# Nanobody variants against 7,8-dihydroneopterin aldolase

The target was 7,8-dihydroneopterin aldolase: MDKVYVTGLKVDAYIGVYDWEHEQTQPLILDLEMDWDHRKAAESEQLNDALDYDALSQAVIQFIQARPRALIETIAEEVAQLILQQFKTPRVRVKVAKPQAVPAAQYTAVEIVRSQVR

Starting nanobody, numbered sequentially along the chain: DVQLVESGGGLVQPGGSLRLSCAASGFTSDTWLMGWFRQAPGKEREFIGAIFVMPGIPFYAISEKGRFTISRDNSKNTLYLQMNSLRPEDTAVYYCAKSDEVFIDRRKDYDYWGQGTLVTVSS

In silico complex, binder last:
Amino acid sequence: MDKVYVTGLKVDAYIGVYDWEHEQTQPLILDLEMDWDHRKAAESEQLNDALDYDALSQAVIQFIQARPRALIETIAEEVAQLILQQFKTPRVRVKVAKPQAVPAAQYTAVEIVRSQVR
Amino acid sequence: DVQLVESGGGLVQPGGSLRLSCAASGFTSDTWLMGWFRQAPGKEREFIGAIFVMPGIPFYAISEKGRFTISRDNSKNTLYLQMNSLRPEDTAVYYCAKSDEVFIDRRKDYDYWGQGTLVTVSS
């Protein structure tokens, strides 16, 4: 299946359960992969036939920043549902990395795959 | 031609509940946010909360935690505000609003507004 990627999307968010995490934002890094057949857009050259990855990226940023979350698992699940429902992709992979979770690691991350429900 | 019509307002006693509705018509599936605002007499319009229409996830102003719930019926294109434990200071005209644009700077700038429905909380 053809794909659209948005890789390394940085989102400053309130995330976590500790007091200091409620007082300041932390960077999250998202990797997004959406199934999308490119043939129609390639033929028509119409933006409406392509996945609007700029609108998708802005939507994800605003969505994460709208409220704090305790777990990156929650962010991953909710972002997957946003993308599936708003952007008409049949399948999305969402990886959410939290660089400041474990000081000895570059990041910890979760990754999920979700598809449209029939 | 976009229209938002609020309903369900009225007189209620303190401690009571009301559910407001906002019927949306005249547009397609390009809605990003729908929100609720209120304006008490002599006060500025105050944000209550909003919902990301897809996937139907609400968020609220910090001051409104616990008493108000926003939901949406996708099949009817209708936004709801459930208000519980009402107090006299909740007396206001309640407005529904809609935004089609995804921009960080414009998250609170709504493109369309309803005419409002009056809620009076009084014994």

All structures and binding effects described here were computed, and none was measured experimentally.

## Ile57 to Tyr and Arg107 to Thr

Changing binder Ile57 to Tyr and Arg107 to Thr gave a large predicted loss. Ile57, in CDR2, had rested against target Phe63 and Glu78, whereas Arg107, in CDR3, had no lasting contact. The mutant could not be placed reliably. Tyrosine may have been too bulky, but neither change was tested alone.

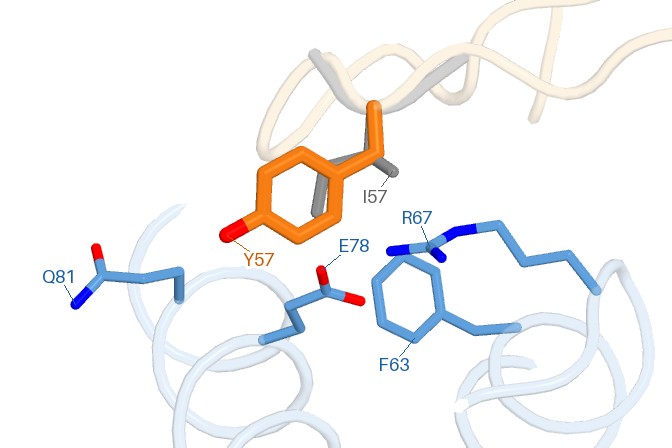
Ile57 to Tyr on the parent's pose, with the old side chain gray, the new one orange, and target Phe63, Arg67, Glu78 and Gln81 blue. Throughout, dashed lines are the polar contacts of just the one model drawn; the text follows the consensus of the predictions, so the two can differ.

## Val102 to Ser and Arg107 to Met

Computed binding fell steeply with Val102 to Ser and Arg107 to Met, both in CDR3. Val102 had covered Gln58 and Ala59 on a target helix, and the mutant had no convincing pose. A small polar serine would plausibly cover that patch poorly, though the methionine may also have contributed.

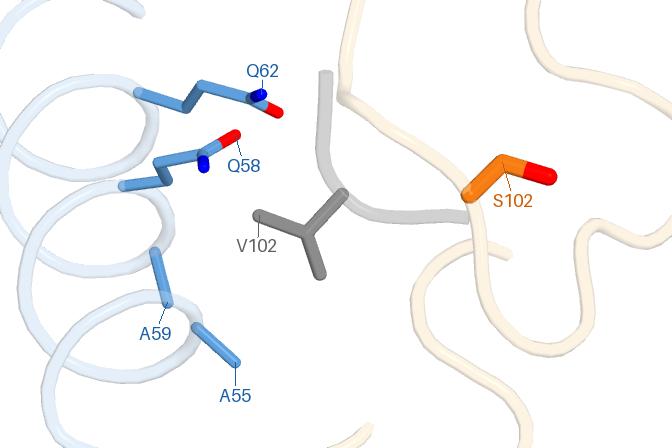
Val102 to Ser on the parent's pose, beside target Gln58 and Ala59.

## Phe103 to His and Arg106 to Ile

Phe103 to His with Arg106 to Ile, again in CDR3, produced a large predicted gain. The backbone of Phe103 had hydrogen-bonded to target Gln62, while His103 only grazed Gln58. Arg106 had lacked a steady partner, but Ile106 lay against target Gln62 and Ala66, and binder Arg107 now hydrogen-bonded to the Ala66 backbone. The added nonpolar packing and hydrogen bond probably helped, although the two changes were not separated. This mutant became the parent.

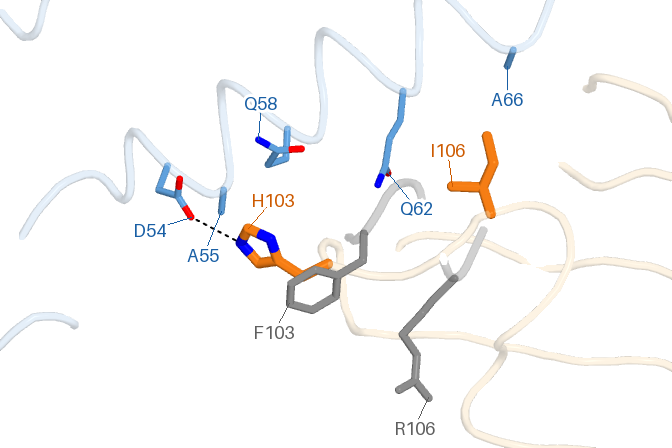
Phe103 to His and Arg106 to Ile, with target Gln58, Gln62 and Ala66.

## Met54 to Thr and Pro55 to Arg

In CDR2, Met54 to Thr with Pro55 to Arg sent computed binding far down. Met54 had touched target Gln85, and Pro55 had nestled against Phe63, Gln81 and Leu82. No reliable complex emerged, perhaps because a long, charged arginine was ill suited to that largely hydrophobic patch.

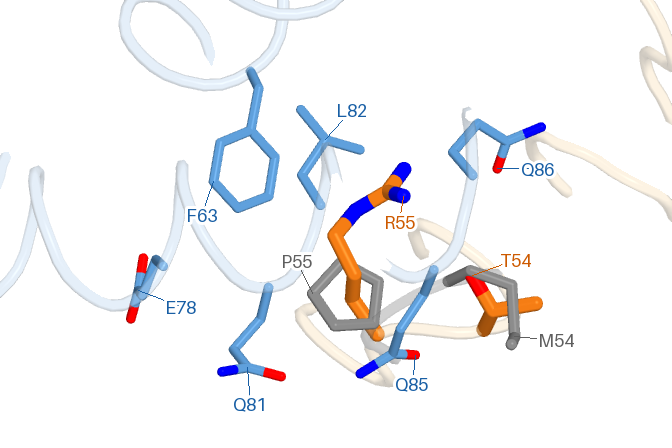
Met54 to Thr and Pro55 to Arg on the parent's pose, near target Phe63, Leu82 and Gln85.

## Val102 to Ala

The single change Val102 to Ala brought a predicted loss. Alanine kept the contact with target Ala59 and the backbone hydrogen bond to Gln62, but no longer reached Gln58. Valine's two methyl groups apparently supplied useful packing.

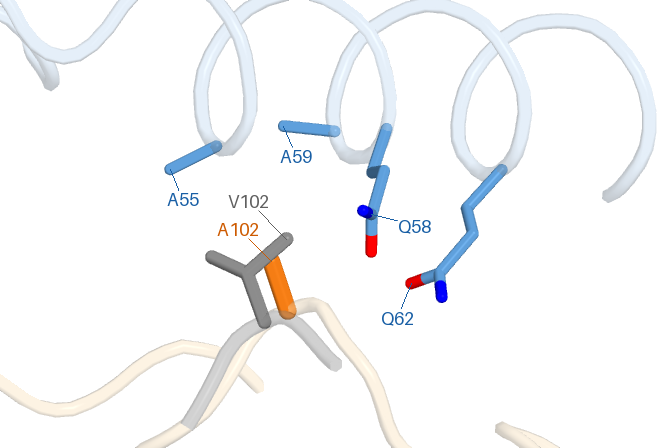
Val102 to Ala, facing target Gln58, Ala59 and Gln62.

## Arg107 to Ile

With Arg107 to Ile alone, computed binding dropped sharply. Isoleucine's side chain could not replace arginine's hydrogen bond to the backbone of target Ala66, and the mutant's position became uncertain. Its branching close to the backbone may also have disturbed CDR3.

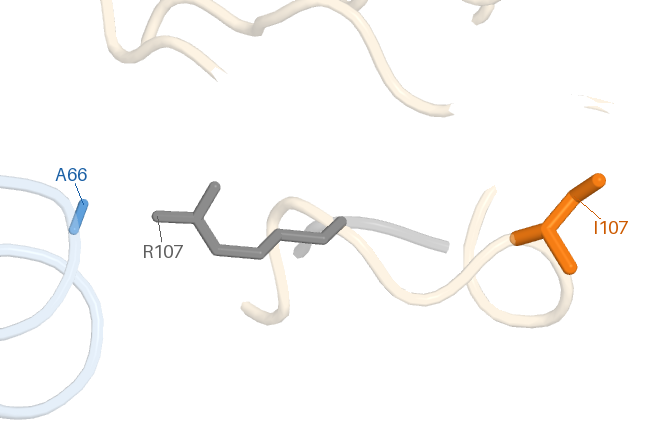
Arg107 to Ile on the parent's pose, next to target Ala66.

## Phe52 to Trp and Ile106 to Tyr

Phe52 to Trp, combined with Ile106 to Tyr, caused a large predicted loss. In the parent, Phe52 of CDR2 met target Phe63 and Ala66, and Ile106 also leaned on Ala66. Enlarging both may have crowded this spot, but there was no trustworthy pose to confirm it.

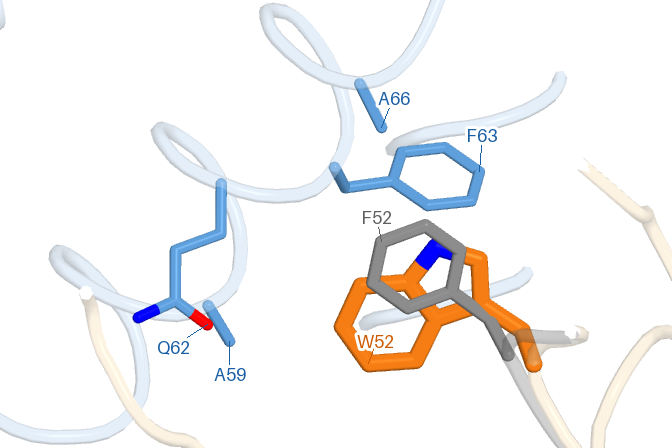
Phe52 to Trp on the parent's pose, near target Phe63 and Ala66.

## Met54 to Leu and Ile104 to Arg

Met54 to Leu with Ile104 to Arg raised computed binding. Leu54 contacted target Gln85 and Gln86, where the parent's methionine had reached only Gln85. In CDR3, Ile104 had made a backbone hydrogen bond to target Gln62, which Arg104 merely brushed. Leucine's broader packing was a plausible cause, though its effect was not isolated. Both changes were carried forward.

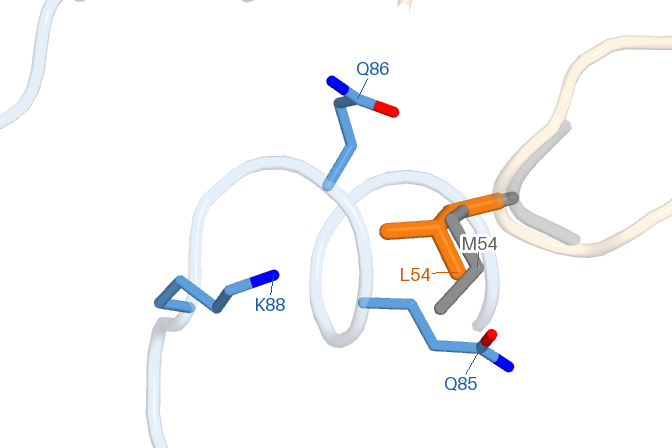
Met54 to Leu, with target Gln85, Gln86 and Lys88.

## Trp32 to Phe and Phe52 to Asn

For Trp32 to Phe with Phe52 to Asn, the predicted loss was large. Trp32, in CDR1, had spanned target Ala59, Leu82 and Gln86 and hydrogen-bonded to Gln62. Shrinking it while removing the Phe52 ring from target Phe63 probably stripped away too much hydrophobic surface, and the mutant found no clear placement.

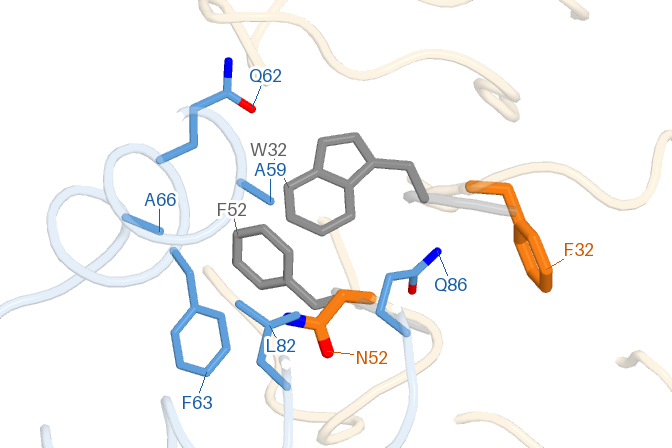
Trp32 to Phe and Phe52 to Asn on the parent's pose, with target Ala59, Phe63 and Leu82.

## Phe52 to Tyr and Leu54 to Gly

Pairing Phe52 to Tyr with Leu54 to Gly lowered computed binding. Tyr52 kept target Phe63 but exchanged Ala66 for Leu82, and binder Thr31, Trp32 and Gly54 formed backbone hydrogen bonds to target Gln86. Trp32 also reached target Phe87 but lost its bond to Gln62, while binder Pro55 and Ile106 left target Phe63 and Ala66, respectively. The nanobody seemed to have shifted toward Gln86 at the expense of its central packing.

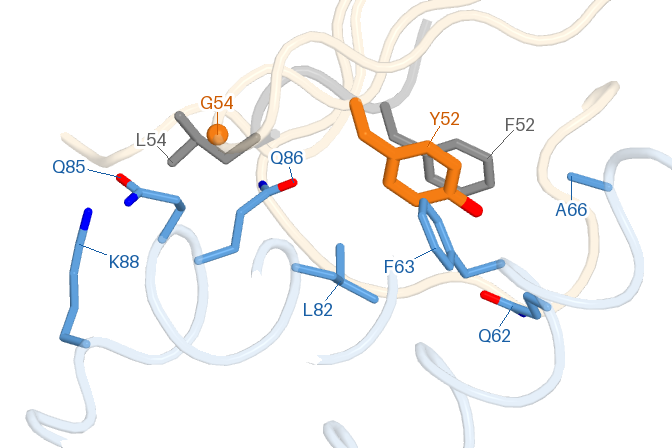
Phe52 to Tyr and Leu54 to Gly, with target Phe63, Ala66, Leu82 and Gln86.

## Phe52 to Tyr

By itself, Phe52 to Tyr gave a large predicted loss. No dependable pose remained, suggesting that the added hydroxyl fitted poorly beside target Phe63 and Ala66. In the preceding mutant, the flexible Gly54 may have let the loop accommodate it.

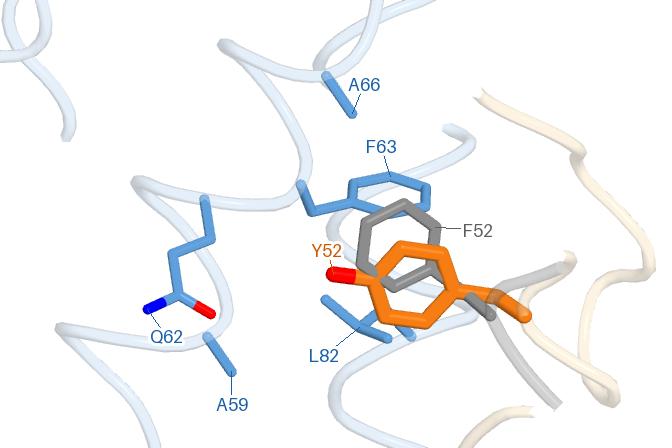
Phe52 to Tyr, near target Phe63, Ala66 and Leu82.

## Val102 to Leu and Arg107 to Met

When Val102 went to Leu and Arg107 to Met, computed binding went down. Leu102 held target Ala59 but lost Gln58, and Met107 gave up the hydrogen bond to Ala66. The loss was milder than with Ile107, so the missing bond alone probably did not explain that earlier result.

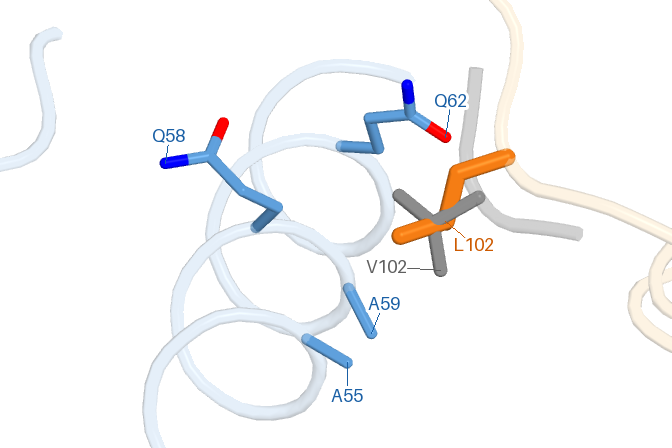
Val102 to Leu, beside target Gln58 and Ala59.

## Ser99 to Thr

Ser99 to Thr left computed binding essentially unchanged. Neither residue at this CDR3 position engaged the target steadily, so the extra methyl group presumably had little to act on. The parent was retained.

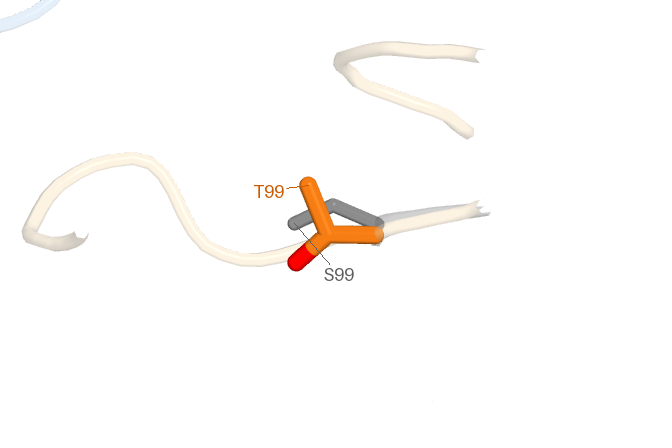
Ser99 to Thr, with no target residue near enough to draw.

## Phe52 to Met

Changing Phe52 to Met cut computed binding heavily. The mutant could not be positioned with confidence. Although hydrophobic, a flexible methionine apparently could not substitute for a flat ring against target Phe63 and Ala66.

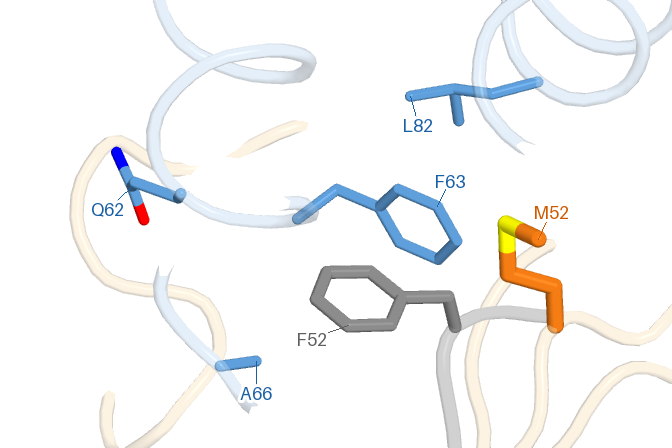
Phe52 to Met, with target Gln62, Phe63, Ala66 and Leu82.

## Ile57 to Asp and Val102 to Pro

Ile57 to Asp with Val102 to Pro led to a large predicted loss. Asp57 formed a salt bridge with target Arg67, but gave up isoleucine's packing on Phe63 and Glu78 and put a negative charge near that glutamate. Pro102 kept target Ala59 and traded Gln58 for Phe87, while binder Pro55 came away from target Gln81 and Leu82. Lost packing and charge repulsion probably outweighed the salt bridge.

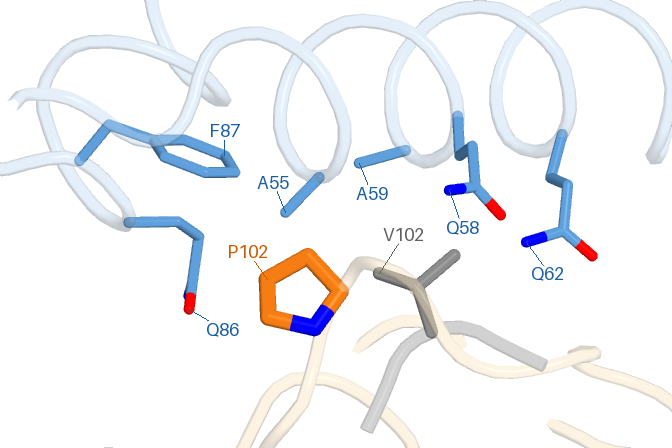
Val102 to Pro, with target Gln58, Ala59 and Phe87.

## Pro55 to Val

Pro55 to Val yielded a predicted gain. Valine stayed against target Gln81 and Leu82 but lost proline's contact with Phe63, and binder Trp32 lost its hydrogen bond to target Gln62. These contacts did not explain the improvement. The change was kept.

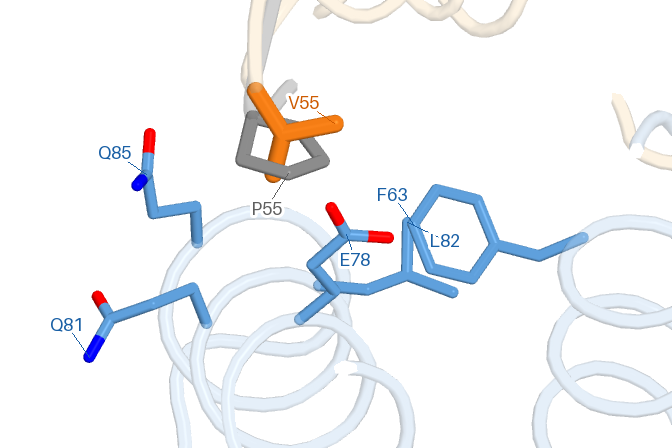
Pro55 to Val, with target Phe63, Gln81 and Leu82.

## What the target wanted from a binder

The best design combined Met54 to Leu, Pro55 to Val, Phe103 to His, Ile104 to Arg and Arg106 to Ile, with a large predicted gain over the start and a confidently modelled interface.

Final nanobody: DVQLVESGGGLVQPGGSLRLSCAASGFTSDTWLMGWFRQAPGKEREFIGAIFVLVGIPFYAISEKGRFTISRDNSKNTLYLQMNSLRPEDTAVYYCAKSDEVHRDIRKDYDYWGQGTLVTVSS

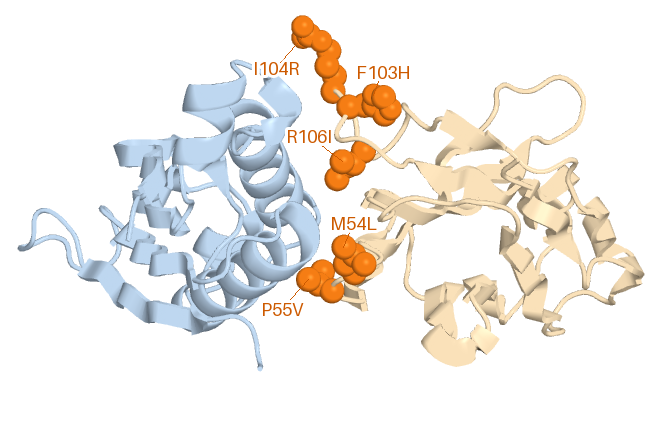
The final complex, with the target pale blue, the binder pale orange and side chains that differ from the start as orange spheres.

The predictions favored closely fitted hydrophobic side chains over the target helices bearing Ala59, Phe63, Ala66 and Leu82. In CDR2, binder position 52 preferred phenylalanine, with Leu54, Val55 and Ile57 supplying aliphatic packing and Phe59 resting on target Ala66. Binder Trp32 bridged the two helices.

In CDR3, they favored valine at 102 over target Gln58 and Ala59, isoleucine at 106 against Gln62 and Ala66, and arginine at 107 to bond with the Ala66 backbone. In the final complex, His103 added a backbone hydrogen bond to target Gln62.

They argued against tyrosine or methionine at binder position 52, alanine at 102 and isoleucine at 107. Less certainly, because the evidence came from paired changes, they also disfavored charge at 55 or 57, bulky rings at 57 or 106, and a smaller ring at 32.